The site on this alphaproteobacterial PAS domain-containing protein posed a problem of mixed chemistry: a helical face rich in leucine and alanine, with glutamates at either end. A binder had to cover hydrocarbon while living beside negative charge. All structures and binding effects here were computed rather than measured, and could be wrong.

Target: MFHKSIFSGVTEAQRLLITHWYQCRTPDGLVPRDAIDPGTVRSTLASLSVVEINEAGEGRFRIAGSRLRDIFGQDVRGRPVAEIAGAHGEGYALGLLSAIERGVPVGGVMETGSRLHAWLRLPLADDYGQLTQVMCHDELVSHRRQLLPTDTEAQPTRTSAPRFAA

Starting binder, an 86-residue minibinder: MSEELKKKYKEALESLKKKKEEFKEKLAKENDPKSKRKLRALKLQSSMLISAIKSALENGDDSNPQLLKILEKYLKSFDKAIKKFA

The binder's second helix lay across the site, with its M48 against target I53, G57, L96, L97 and I100. A loop and the third helix ran alongside.

The first variant was S47->A. This second-helix serine had hydrogen-bonded to the backbone of target E55 and rested against target A56. Under this edit, predicted affinity moved upward. Alanine kept only the A56 contact, so the hydrogen bond was apparently dispensable, and alanine's preference for helices may have helped. This became the current lead.

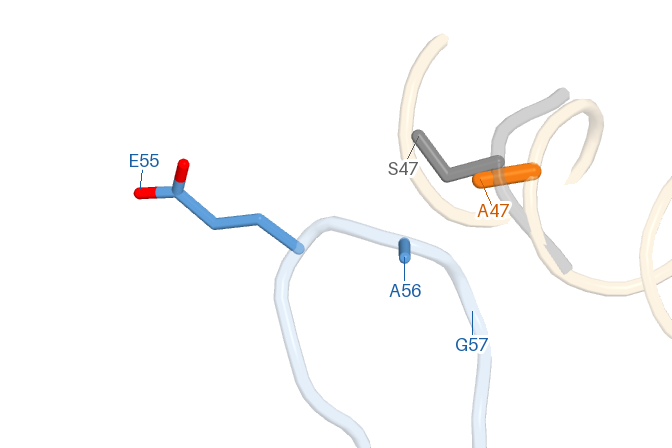
S47->A beside target E55, A56 and G57, with the old side chain gray, the new one orange and target residues blue. Throughout, dashed lines are the polar contacts of just the one model drawn; the text follows the consensus of the predictions, so the two can differ.

Next came A52->I, at a second-helix position with no consistent target contact. The short version: likely much better binding. Isoleucine reached target A93 and L94, probably burying nonpolar surface that alanine was too short to cover. The edit was carried forward.

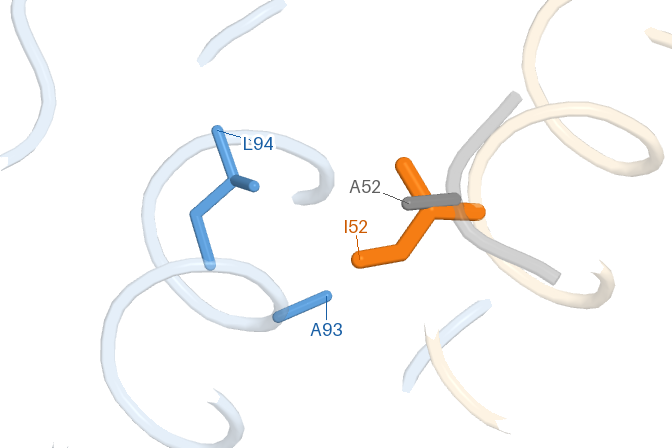
A52->I with target A93 and L94.

One variant combined Q45->R, A47->N and A56->L in the same helix. Binder Q45 had lain against target L97 and E101, binder A47 against target A56, and binder A56 had only grazed target E90. Together, the edits severely impaired predicted binding. Yet arginine added a salt bridge to E101, asparagine restored the hydrogen bond to the E55 backbone, and leucine met E90. These contacts did not explain the loss, no single edit could be blamed, and all were dropped.

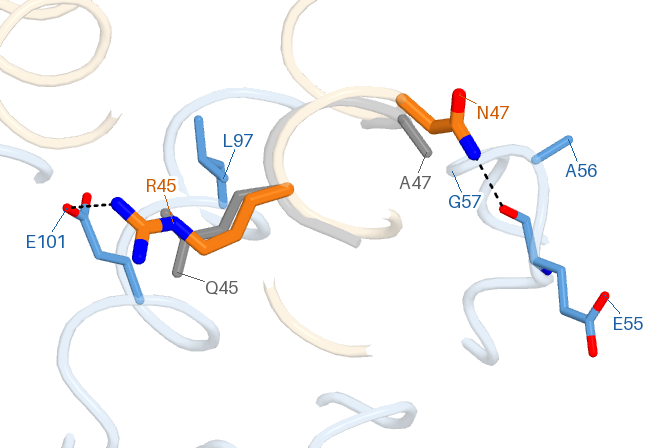
A47->N and Q45->R with target E55, A56, G57, L97 and E101.

D61->S changed a binder loop aspartate that sat near the like charge of target E90. Modelled affinity barely moved. Serine hydrogen-bonded to E90, but trading repulsion for a bond may count for little where water screens both. The current lead stood.

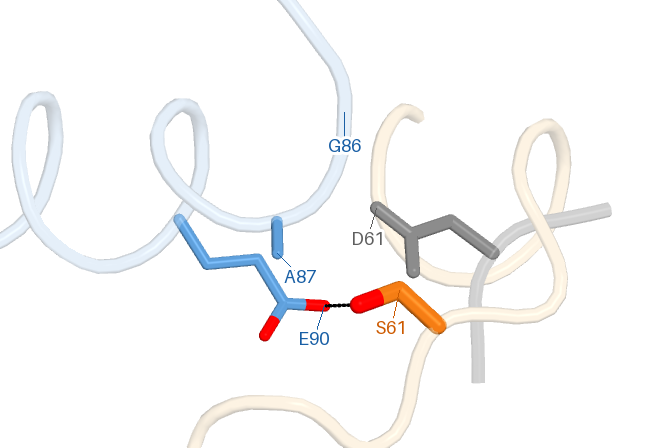
D61->S with target G86, A87 and E90.

Q45->N shortened the binder glutamine lying against target L97 and E101. The prediction was much worse binding. Asparagine kept those neighbors and added target I100. Perhaps its amide, held closer to the backbone, was pressed against hydrocarbon, and asparagine also suits helices poorly. Glutamine stayed.

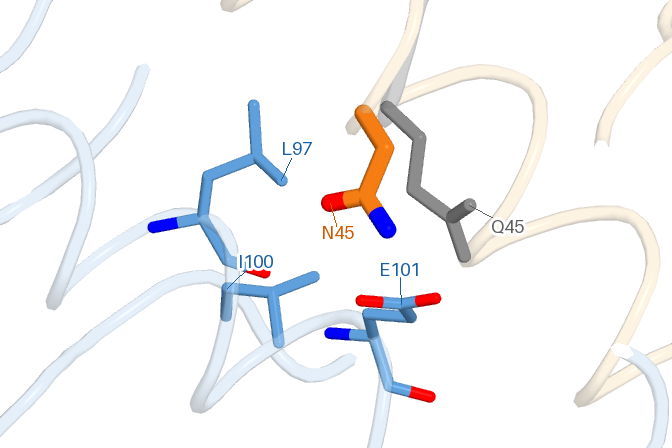
Q45->N with target L97, I100 and E101.

Q66->E altered a third-helix residue that had no stable partner on the target. When introduced, it had essentially no effect on predicted binding. Glutamate touched F164 near the target's C-terminus, apparently an incidental contact, and was not retained.

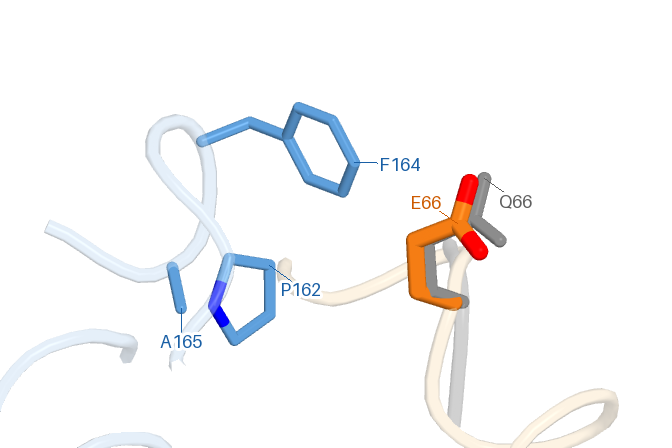
Q66->E with target P162, F164 and A165.

D62->P replaced a binder loop residue that likewise lacked a steady contact. Computed affinity stayed about level. Proline found no partner either, suggesting that the loop tolerated the stiffening without profiting from it. The current lead was unchanged.

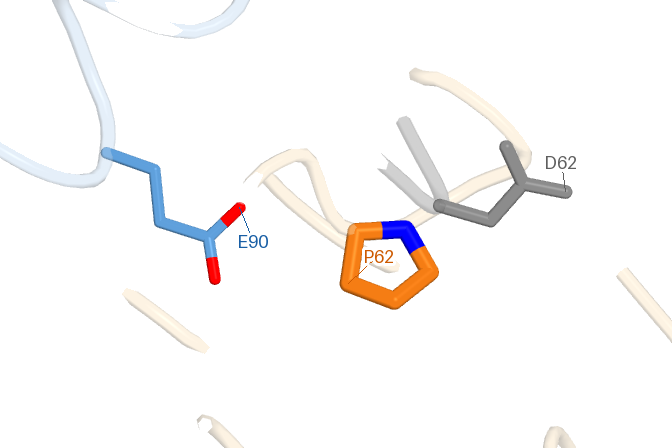
D62->P near target E90.

In the third helix, I70->L rearranged a side chain touching target L94 and F164. The likely result was no change in binding. Leucine held L94 but not F164, and binder L67 lost its own contact with L94. Either aliphatic shape seemed adequate here, and isoleucine remained.

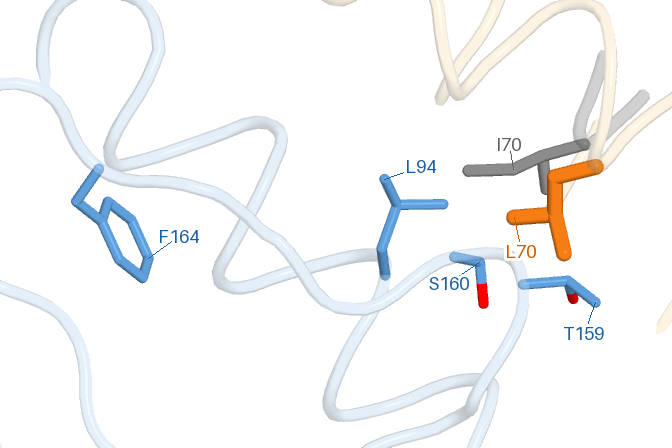
I70->L with target L94, T159, S160 and F164.

Another variant joined Q45->M, S55->M and Q66->E. Binder Q45 had contacted target L97 and E101, second-helix S55 had just brushed target A82, and Q66 had been free. The combination improved predicted binding. M45 kept the glutamine's partners, E66 had none, and M55 spread over target A82, G89 and E90. Nearby, binder N59 settled against target G86, hydrogen-bonding to its backbone and to E90. Q66->E had been neutral alone, which pointed toward the methionines without separating them. All three edits entered the current lead.

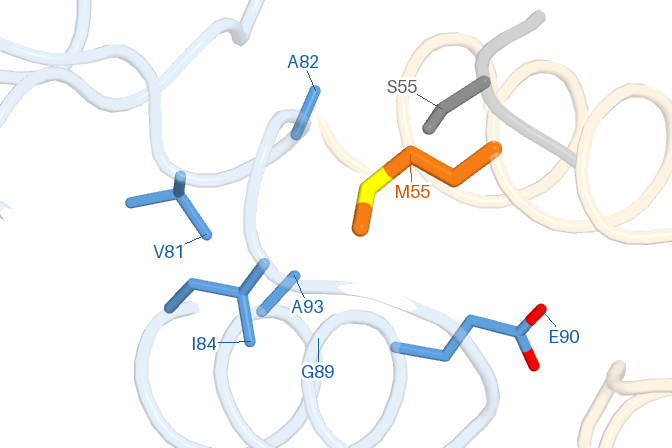
S55->M with target V81, A82, I84, G89, E90 and A93.

K73->R involved a third-helix lysine that had formed a salt bridge with target E101 in the starting design but now had no regular partner. Expected affinity held steady. Arginine was also unengaged, which probably made the two cations interchangeable, and a new contact between binder L44 and target T132 brought no evident gain. Lysine was kept.

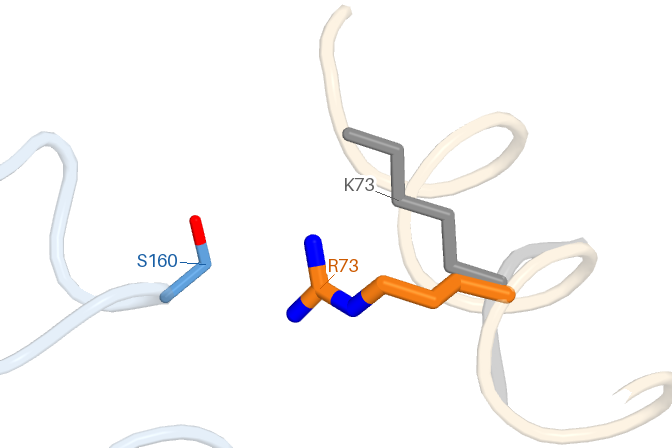
K73->R near target S160.

M55->F put a ring in place of the binder methionine covering target A82, G89 and E90. The forecast was much weaker binding. Phenylalanine retained only A82 and the binder shifted, with its N59 losing target G86 and E90 and its D61 coming near the like charge of E90. The rigid ring probably could not fit where a flexible chain had, and methionine stayed.

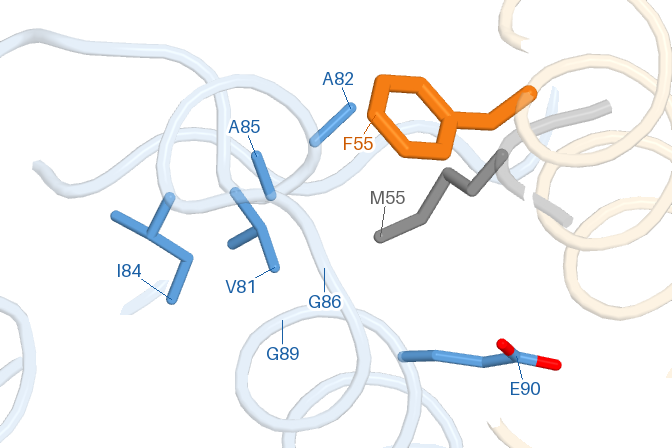
M55->F with target V81, A82, I84, A85, G86, G89 and E90.

R40->F, M55->S and I70->Y were tried together. Second-helix R40 had leaned on target Q130, M55 on target A82, G89 and E90, and I70 on target L94. This set weakened predicted binding. F40 touched Q130 and T132, binder L44 also reached T132, and Y70 kept L94, but S55 had no lasting contact. Again the binder shifted, N59 let go and D61 approached E90. That echo of M55->F suggested that methionine supported this end of the interface, though the other edits could have contributed. None was kept.

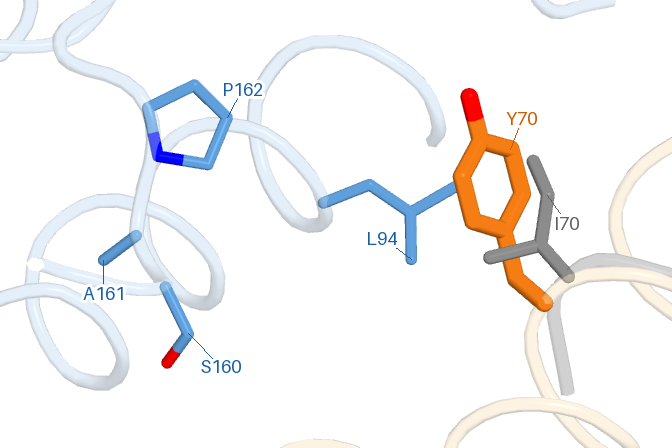
I70->Y with target L94, S160, A161 and P162.

R40->K changed the binder arginine beside target Q130. Predicted affinity hardly shifted. Lysine made the same contact, so arginine's guanidinium group seemed unnecessary. The current lead stood.

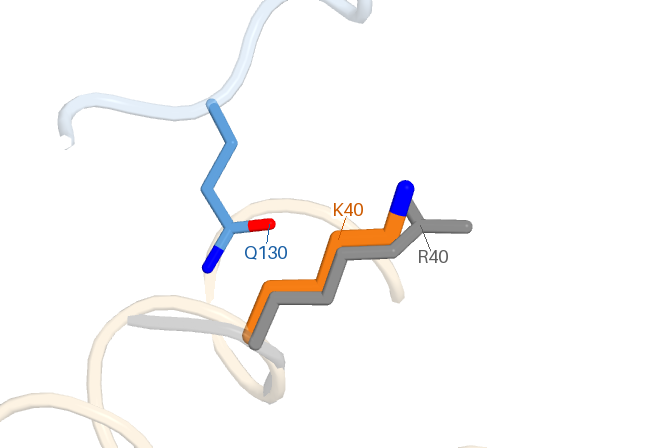
R40->K with target Q130.

L44->M, M48->K and I52->V all fell along the binder's second helix. L44 had touched target I53, M48 had nestled among target I53, G57, L96, L97 and I100, and I52 had covered target A93 and L94. In short, binding was likely much worse. The variant could not be placed reliably on the target, so its contacts were unknown. A lysine charge in the hydrophobic center was the obvious suspect, but it was never tried alone. The set was discarded.

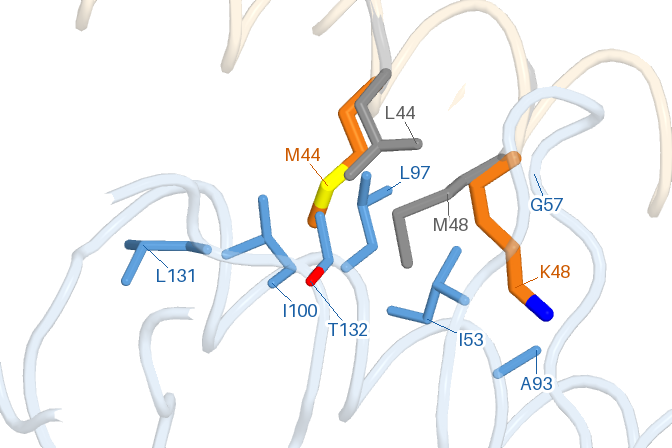
M48->K and L44->M, with the variant laid onto the earlier design's pose, near target I53, G57, A93, L97, I100, L131 and T132.

N64->D edited a binder loop residue that touched target A87 and hydrogen-bonded through its backbone to target E90. It left predicted binding about the same. Both contacts survived, presumably because a backbone bond depends little on the side chain. Asparagine remained.

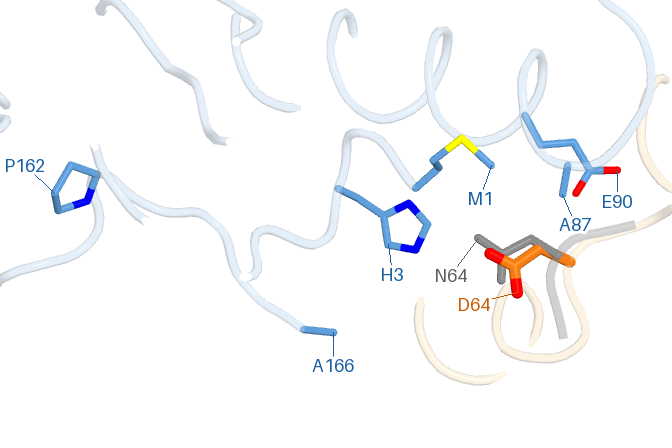
N64->D with target M1, H3, A87, E90, P162 and A166.

M45->A trimmed the binder methionine against target L97 and E101. Modelled affinity scarcely moved. Alanine touched only E101 and binder Y74 lost its hold on that glutamate, while binder I52 gained target L97 and binder L44 gained T132. Such repacking may have compensated. Bulk seemed unnecessary at position 45, so asparagine's earlier penalty probably reflected polarity or helix preference more than length. The edit was not adopted.

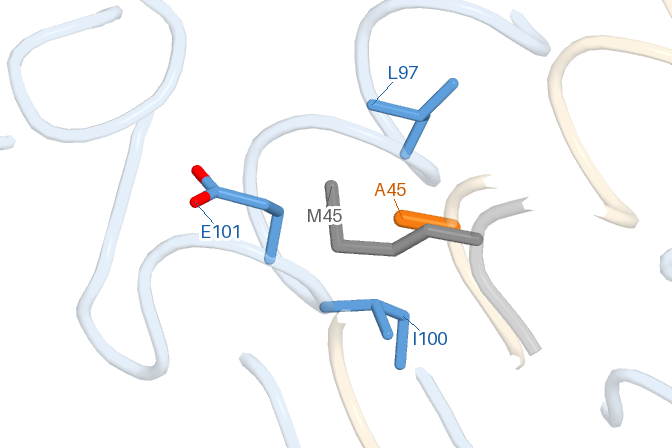
M45->A with target L97, I100 and E101.

The best design overall carried Q45->M, S47->A, A52->I, S55->M and Q66->E. It was predicted to bind far better than the start, with a confidently modelled interface.

Final binder: MSEELKKKYKEALESLKKKKEEFKEKLAKENDPKSKRKLRALKLMSAMLISIIKMALENGDDSNPELLKILEKYLKSFDKAIKKFA

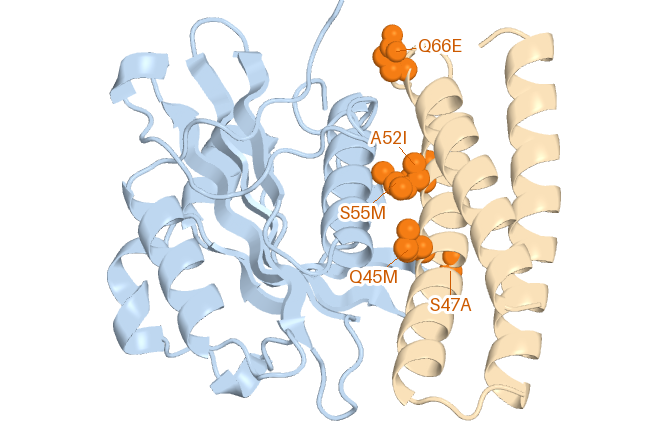
The whole final complex, with the target pale blue, the binder pale orange and side chains that differ from the start as orange spheres.

For this target, the predictions favored a continuous nonpolar stripe along the binder's second helix. Binder M48 occupied the patch around target I53, L96, L97 and I100, flanked by L44 and L49, and isoleucine at 52 over target A93 and L94 gave the largest gain from a single edit. Flexible methionine suited position 55, accompanied by hydrogen bonds from binder N59 to target G86 and E90. Alanine suited 47, and either methionine or alanine served at 45. From the third helix, isoleucine or leucine at 70 covered target L94, while binder Y74 met target L97 and E101.

The predictions argued against asparagine at binder position 45, phenylalanine at 55 and, less certainly, charge at 48. The isolated changes at binder 40, 61, 62, 64, 66 and 73 made little difference. Overall, they favored well-fitted hydrophobic side chains at the center over extra polar bonds at the rim.